Scientist: The target is 4-oxalocrotonate tautomerase from Pseudomonadota: MPMIELSFSAGALPEPNLKALLHRATKVLMWWEKIPDTEAARHVAWTFAQEFPEGRLNIGGMGPGKPRYRYTVSTIEGLMDDRAKQGVMRDLVRITLEAEGVPHDHENAARVWCLFNDVPRSNWGIGGVPFAPSGYLSCLSEIQTGADKPVR

The starting minibinder is: SKYEEEKEEYLEDKSYIIYEAYVLKKSEARKEGKSEEEAEKIAVKAAKKALKELIEAFEEHAKR

A model of the two together, with the target as the first chain:
Amino acid sequence: MPMIELSFSAGALPEPNLKALLHRATKVLMWWEKIPDTEAARHVAWTFAQEFPEGRLNIGGMGPGKPRYRYTVSTIEGLMDDRAKQGVMRDLVRITLEAEGVPHDHENAARVWCLFNDVPRSNWGIGGVPFAPSGYLSCLSEIQTGADKPVR
Amino acid sequence: SKYEEEKEEYLEDKSYIIYEAYVLKKSEARKEGKSEEEAEKIAVKAAKKALKELIEAFEEHAKR
Repeated sequence: MPMIELSFSAGALPEPNLKALLHRATKVLMWWEKIPDTEAARHVAWTFAQEFPEGRLNIGGMGPGKPRYRYTVSTIEGLMDDRAKQGVMRDLVRITLEAEGVPHDHENAARVWCLFNDVPRSNWGIGGVPFAPSGYLSCLSEIQTGADKPVR
Repeated sequence: SKYEEEKEEYLEDKSYIIYEAYVLKKSEARKEGKSEEEAEKIAVKAAKKALKELIEAFEEHAKR
């Protein structure tokens, strides 16, 4: 259940490059969370992009010089370990600078920030129900064993 | 075993994908005019397929 929110400088990316970046970012996150690229899995991987026009993104209280990118990645607590988070951080920087068309050096990489929110399972609601493995496990158990097994 | 414990934990953590497959196909079957009994059968089949796909994904990642 990964979610990516990208907030960035308006005009930093041509529209086709932004579209490609969002597709790549979705695949980066799915790979590191070990989610297969299936129809059902794609429905639970959401990516948002929000541009901030001049005057709405300040660096040190001033307008931005070069473009800035902030990724906020929300996942259920425990689903991504430190290795996976580091992989996401590296991959998101790489694909962002490729989309902007600039070299991957220290100065450019520093313009891309990535934050993680580890959301407790009870704090992640889907259709008005908090994520609880016991609820999904009940559904999964019924599917695996069939509907007619006696309960004792 | 450690492998079987990891597989079970992975399937628990991805179980929402199985639920999503169930819901998506049940909704689609209803829109096609299927009865509730037929929509349930279609949804259950989709959930079983999603489970198989997750097991395959776990096995692929275990090789890496």

All structures and binding outcomes here are computed predictions, not measurements.

Is the binder variant Asp13→Asn + Tyr19→Arg + Glu40→His + Lys48→Phe predicted to strengthen or weaken binding?

Colleague: Predicted to strengthen it, so it becomes the template. On the binder's first helix, Arg19 trades tyrosine's contact with target Tyr136 for packing on Cys139 and a salt bridge to Glu142. Asn13 replaces a salt bridge to target Arg121 with a hydrogen bond. On the second helix, Phe48 shifts from target Ile143 to Leu140 and Gln144, while His40 grazes the target. No substitution can take sole credit.

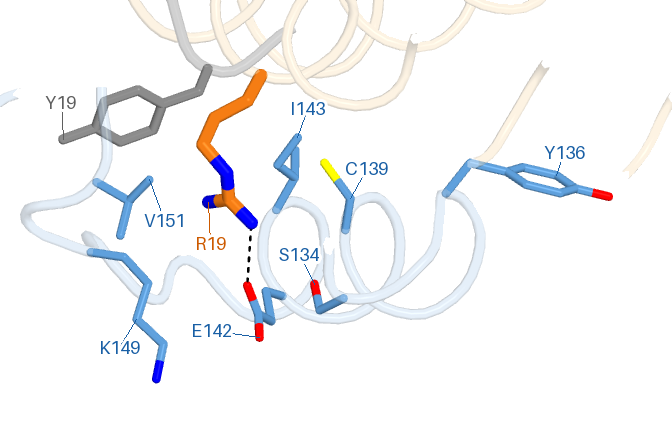
Tyr19→Arg near target Tyr136, Cys139 and Glu142, with the old side chain gray, the new one orange and target residues blue. These views use one predicted model apiece and draw its polar contacts as dashes; the text follows the consensus of the predictions, so the two can differ.

Scientist: Can you tell me whether Glu8→Trp + Leu11→Ile + Glu12→Lys + His40→Met damages the interface?

Colleague: No, binding likely holds, and the template stays. The first three sit early in the first helix. Trp8 exchanges a hydrogen bond to target Tyr136 for packing on Leu137, and Ile11 loses Tyr136. Lys12 and Met40 only brush the target. Binder Tyr16 and Ile18 gain packing, which may offset the losses.

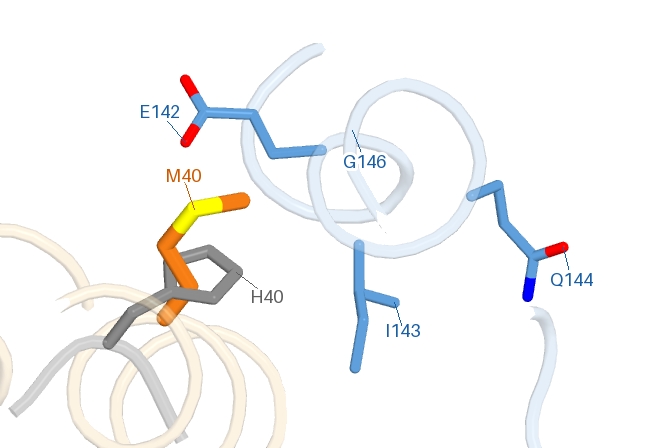
His40→Met beside target Glu142, Ile143 and Gln144.

Scientist: Is binding preserved with Arg19→Ala + Phe48→Leu?

Colleague: No, it's predicted to fall. Neither smaller side chain keeps a steady contact, so the salt bridge to target Glu142 goes, along with packing on Cys139, Leu140 and Gln144. Reach probably matters at one or both positions.

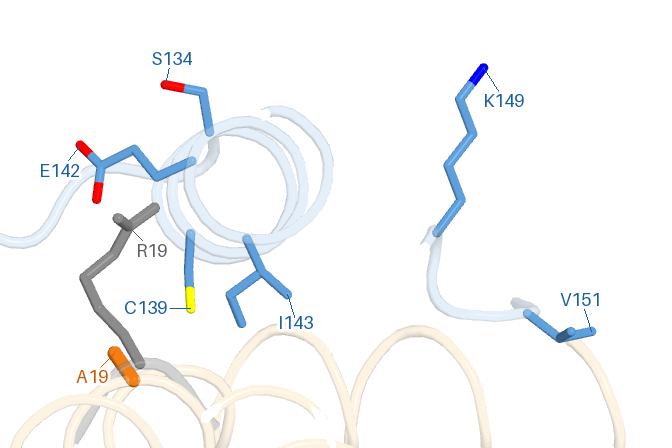
Arg19→Ala near target Cys139 and Glu142.

Scientist: Does Ala57→Val strengthen or weaken binding?

Colleague: Neither; predicted binding stays about the same, and we keep alanine. Late in the second helix, valine retains target Pro36 and adds Lys34, but binder Lys14 loses its packing on target Ile35. The extra bulk seems merely tolerated.

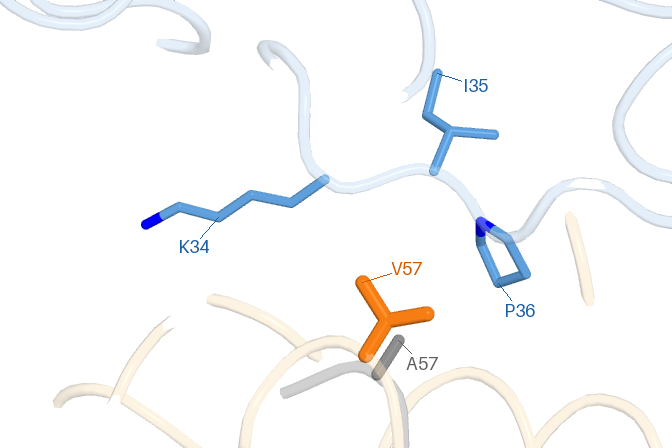
Ala57→Val beside target Lys34 and Pro36.

Scientist: Would Glu12→Asn + Arg64→Gln damage the interface?

Colleague: No, it likely benefits binding greatly, and both enter the template. Asn12 still rests on target Gly135 and adds a hydrogen bond to the Tyr136 backbone. Nearby, binder Ser15 gains one to the backbone of target Ser134. Gln64, at the binder's tip, touches target Trp31 as arginine did. Neutral amides may suit both sites, though this round can't separate them.

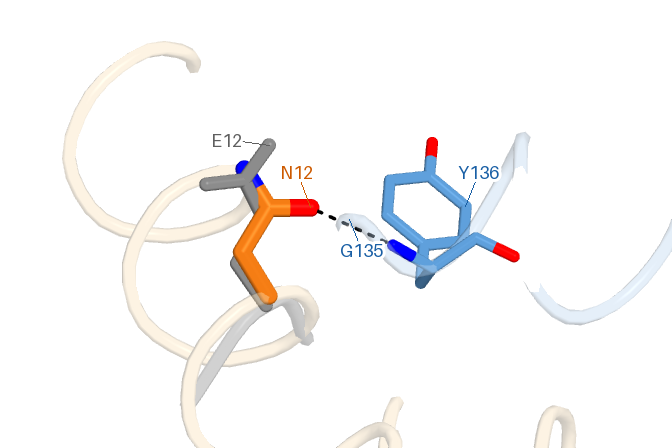
Glu12→Asn beside target Gly135 and Tyr136.

Scientist: Is binding preserved with Tyr22→Trp?

Colleague: No, the prediction is weaker. This first-helix position keeps target Ile143, and the larger ring also reaches Gly146 and Asp148. Those extra contacts don't pay, perhaps because the ring crowds the end of the target's helix.

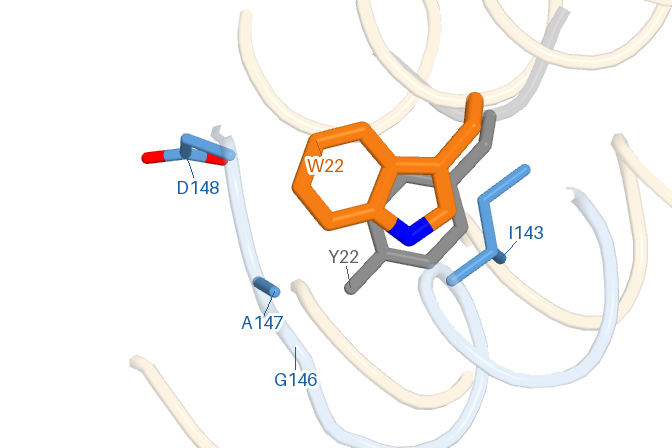
Tyr22→Trp near target Ile143, Gly146 and Asp148.

Scientist: Does Tyr22→Ala strengthen or weaken binding?

Colleague: It's predicted to strengthen it, and Ala22 joins the template. A methyl group is enough to touch target Ile143, and binder Val44 now packs there too. Taken with the tryptophan result, this suggests that less bulk lets the helices settle together.

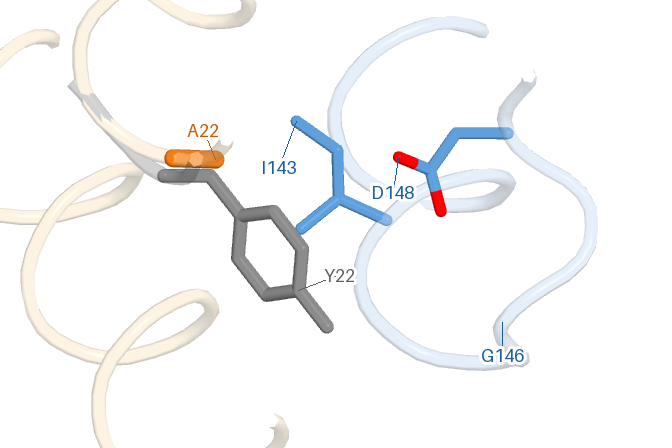
Tyr22→Ala beside target Ile143.

Scientist: Does Tyr16→Arg + Glu53→Gly damage the interface?

Colleague: Yes, binding likely suffers badly, and no reliable bound arrangement emerges. In the template, Tyr16, midway along the first helix, packs against target Met1, Val44 and Phe131 and hydrogen-bonds to the Met1 backbone. Glu53, on the second helix, touches target Thr38. Arginine may suit that hydrophobic patch poorly, and glycine may loosen the helix.

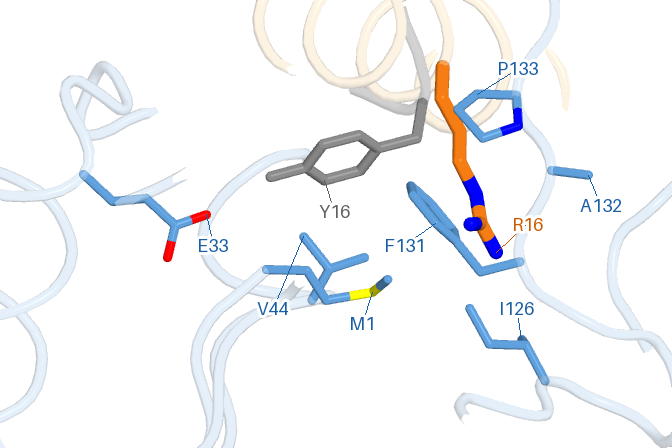
Tyr16→Arg laid onto the earlier design's pose, near target Met1, Val44 and Phe131.

Scientist: Is binding preserved with Glu8→Ser?

Colleague: Yes, essentially preserved in the prediction, so the template is unchanged. Both side chains only skim target Tyr136, which suggests that position 8 now contributes little.

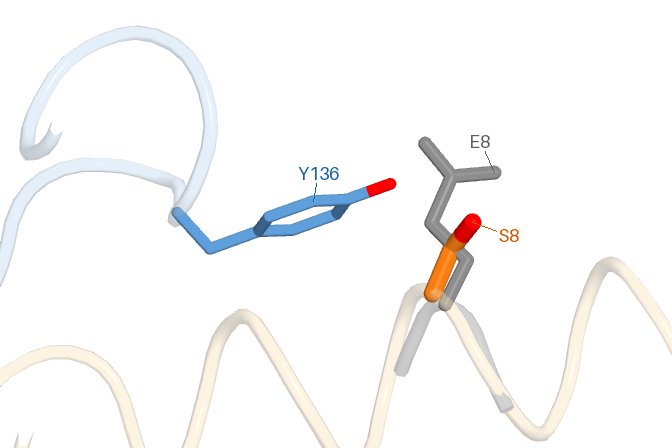
Glu8→Ser near target Tyr136.

Scientist: Does the binder substitution Val44→Phe strengthen or weaken binding?

Colleague: It's predicted to weaken it. The ring keeps valine's contacts with target Ile143 and Gln144 and adds Leu140. But binder Phe48, a turn further along the second helix, loses Leu140 and Gln144. The two rings probably compete for one surface.

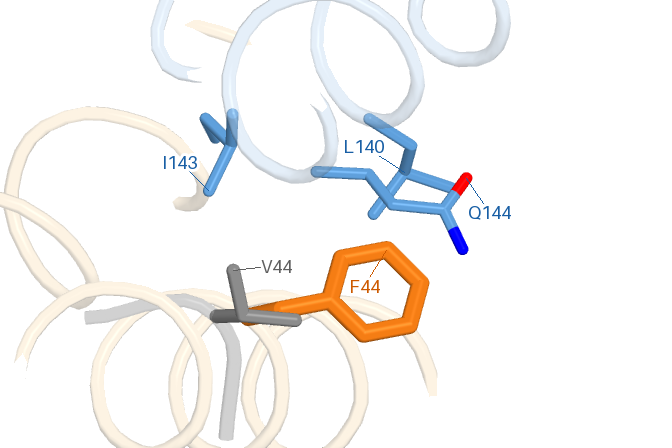
Binder Val44→Phe beside target Leu140, Ile143 and Gln144.

Scientist: Would Tyr16→Trp + Ile18→Ala + Ala47→Gly + Gln64→Arg damage the interface?

Colleague: Yes, binding likely suffers severely. Trp16 reaches additional target residues, Pro133 and Val151, but lacks the hydrogen bond to Met1. Ala18, on the first helix, gives up target Cys139, and Gly47, on the second, hardly meets Ile143. Arg64 puts positive charge near target Lys34 and Arg83. Any of these could contribute.

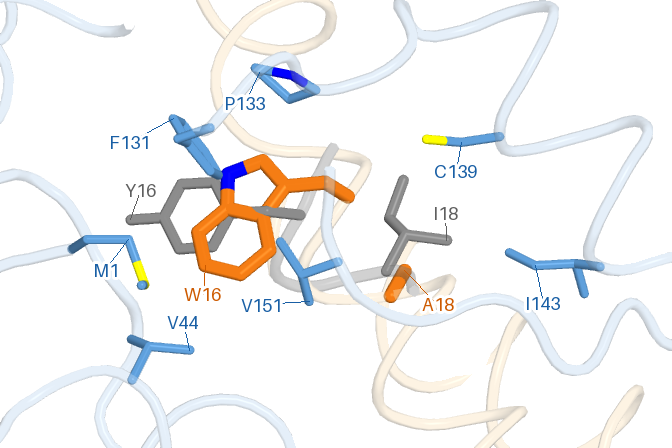
Tyr16→Trp + Ile18→Ala near target Met1, Phe131, Pro133 and Cys139.

Scientist: Is binding preserved with Asn12→Glu?

Colleague: No, it's predicted to drop sharply. This lone reversal shows that Asn12 matters to the template. Glutamate keeps the contact with target Gly135 and the hydrogen bond to the Tyr136 backbone, though binder Ser15 loses target Cys139. The contacts hardly explain so large a fall; a longer, charged side chain may be costly this close to the backbone.

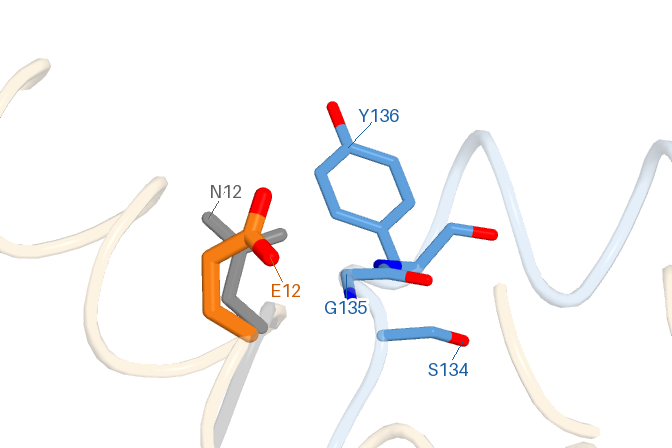
Asn12→Glu beside target Ser134, Gly135 and Tyr136.

Scientist: Does Asn13→Asp + Ser15→Thr + Tyr16→Phe + Ala22→Ile strengthen or weaken binding?

Colleague: It's predicted to weaken it greatly, although Asp13 restores the salt bridge to target Arg121. Thr15 moves its hydrogen bond from the backbone of target Ser134 to that of Tyr136. Phe16 keeps its packing but has no hydroxyl to bond with target Met1. Ile22 returns bulk beside target Ile143, which binder Ala47 stops touching. The missing hydroxyl and added bulk are plausible causes, but neither is isolated.

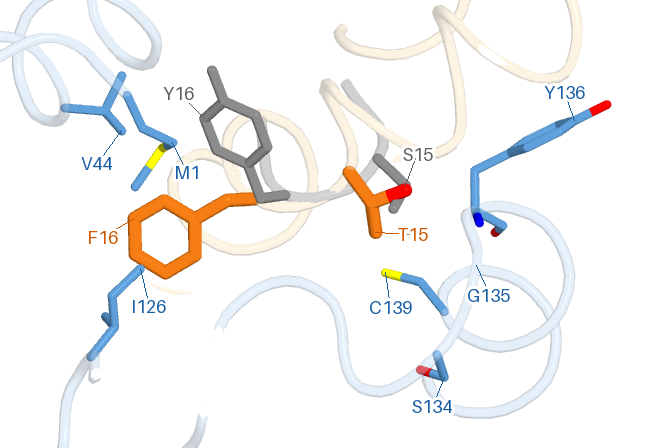
Tyr16→Phe + Ser15→Thr near target Met1, Val44, Ser134 and Tyr136.

Scientist: Does His61→Gln damage the interface?

Colleague: Yes, binding likely suffers. Near the end of the second helix, histidine lies against target Trp31 and Lys34, while glutamine keeps only Lys34. A flat ring is probably the better partner for tryptophan.

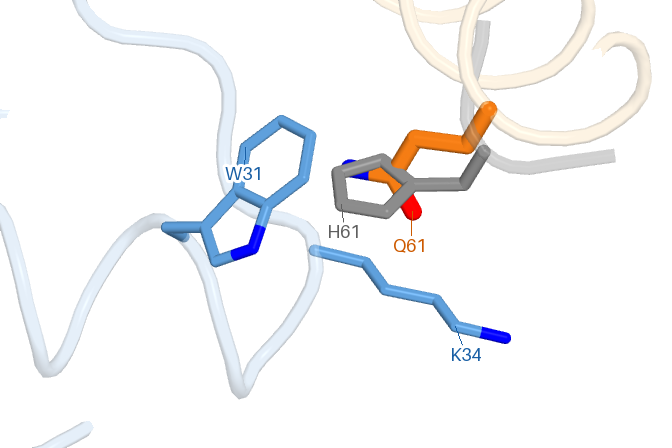
His61→Gln beside target Trp31 and Lys34.

Scientist: Is binding preserved with Glu20→Lys?

Colleague: Yes, it's predicted to stay about level, and Glu20 remains. Lysine at this first-helix position keeps target Ala40 and His43 but loses Val44. Neither residue forms a salt bridge, so packing may matter more than charge here.

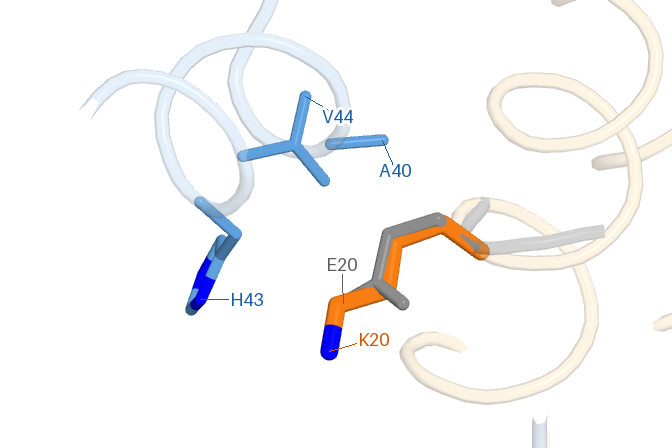
Glu20→Lys near target Ala40, His43 and Val44.

Scientist: Does Tyr10→Glu + Leu54→Ile strengthen or weaken binding?

Colleague: It's predicted to weaken it. On the first helix, Tyr10 packs on target Lys34 and hydrogen-bonds to its backbone; glutamate replaces both with a salt bridge. On the second, Ile54 keeps leucine's contact with target Pro36. Binder Lys14 also loses its salt bridge to target Glu33. The new charge pair may not repay those losses, though isoleucine could share the blame.

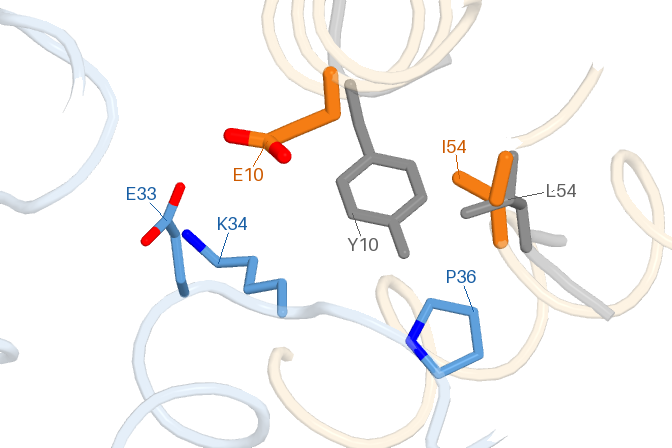
Tyr10→Glu + Leu54→Ile near target Glu33, Lys34 and Pro36.

Scientist: Would Ala47→Leu damage the interface?

Colleague: Yes, binding likely suffers heavily, and the complex can't be placed with confidence. Ala47 sits against target Ile143 in the template. I infer that there is room for a methyl group but not for leucine.

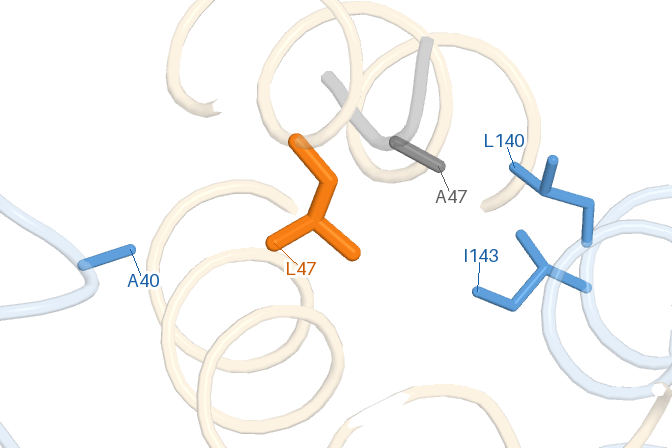
Ala47→Leu laid onto the earlier design's pose, near target Leu140 and Ile143.

Scientist: Is binding preserved with Tyr10→Ala + Lys14→Asp + Ala47→Ile + Leu54→Phe?

Colleague: No, predicted binding is far lower, with no dependable structure for the complex. Ala10 removes the ring that meets target Lys34, and Asp14 puts negative charge where lysine pairs with target Glu33. Ile47 and Phe54 add bulk facing target Ile143 and Pro36. Given the leucine result, position 47 might be enough, but all four are suspects.

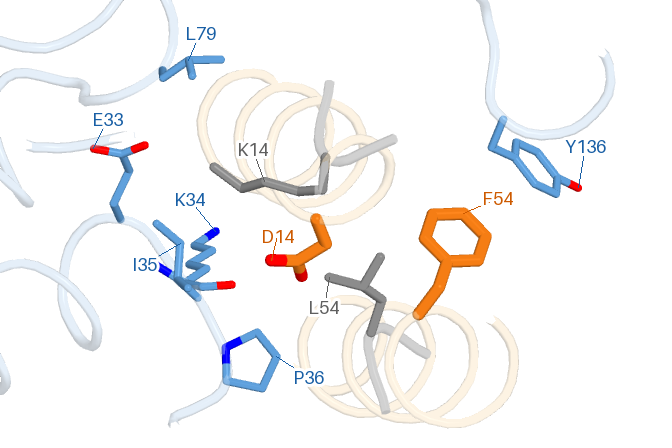
Leu54→Phe + Lys14→Asp laid onto the earlier design's pose, near target Glu33, Ile35 and Pro36.

Scientist: Does Lys14→Tyr + Leu51→Val strengthen or weaken binding?

Colleague: It's predicted to weaken it. Tyr14 keeps target Ile35 and the Glu33 backbone and adds Met1 and Leu79, but the salt bridge to Glu33 becomes a hydrogen bond. Binder Tyr16 also loses its bond to target Met1. Val51, on the second helix, keeps target Tyr136 and adds Leu140. The polar losses may outweigh the extra packing.

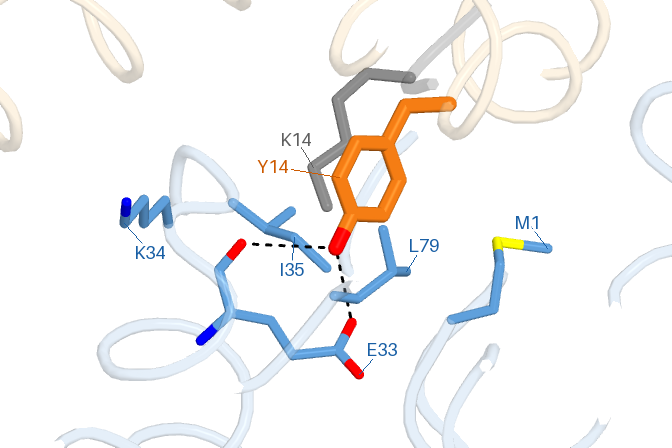
Lys14→Tyr near target Met1, Glu33, Ile35 and Leu79.

Scientist: Which design comes out best overall?

Colleague: The template from round seven, predicted to bind far better than the start. It carries Glu12→Asn + Asp13→Asn + Tyr19→Arg + Tyr22→Ala + Glu40→His + Lys48→Phe + Arg64→Gln.

Its sequence is: SKYEEEKEEYLNNKSYIIREAAVLKKSEARKEGKSEEEAHKIAVKAAFKALKELIEAFEEHAKQ

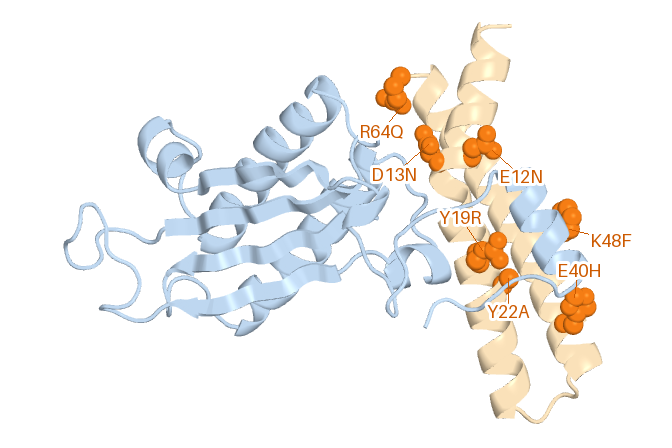
The whole final complex, with the target pale blue, the binder pale orange and side chains that differ from the start as orange spheres.

Scientist: What does this target want from a binder?

Colleague: The predictions favor a close fit over extra contacts. Single substitutions give the firmest advice: short, neutral Asn12 against the target's backbone at Gly135 and Tyr136, small Ala22 and Ala47 facing target Ile143, modest Val44 leaving room for the binder's Phe48, and the His61 ring against target Trp31.

Grouped substitutions suggest, less certainly, keeping Tyr16 for both its ring and its hydroxyl at target Met1, Tyr10 against target Lys34, and positive Lys14 and Arg19 opposite target Glu33 and Glu142. Phe48 covers target Leu140, and a neutral residue at 64 avoids the target's nearby positive charges. Binder positions 8, 20 and 57 tolerate the alternatives tried.

The predictions argue against bulk at binder positions 22, 44 and 47, glutamate at 12, and giving up hydrogen bonds to the target's backbone for more packing or a new salt bridge.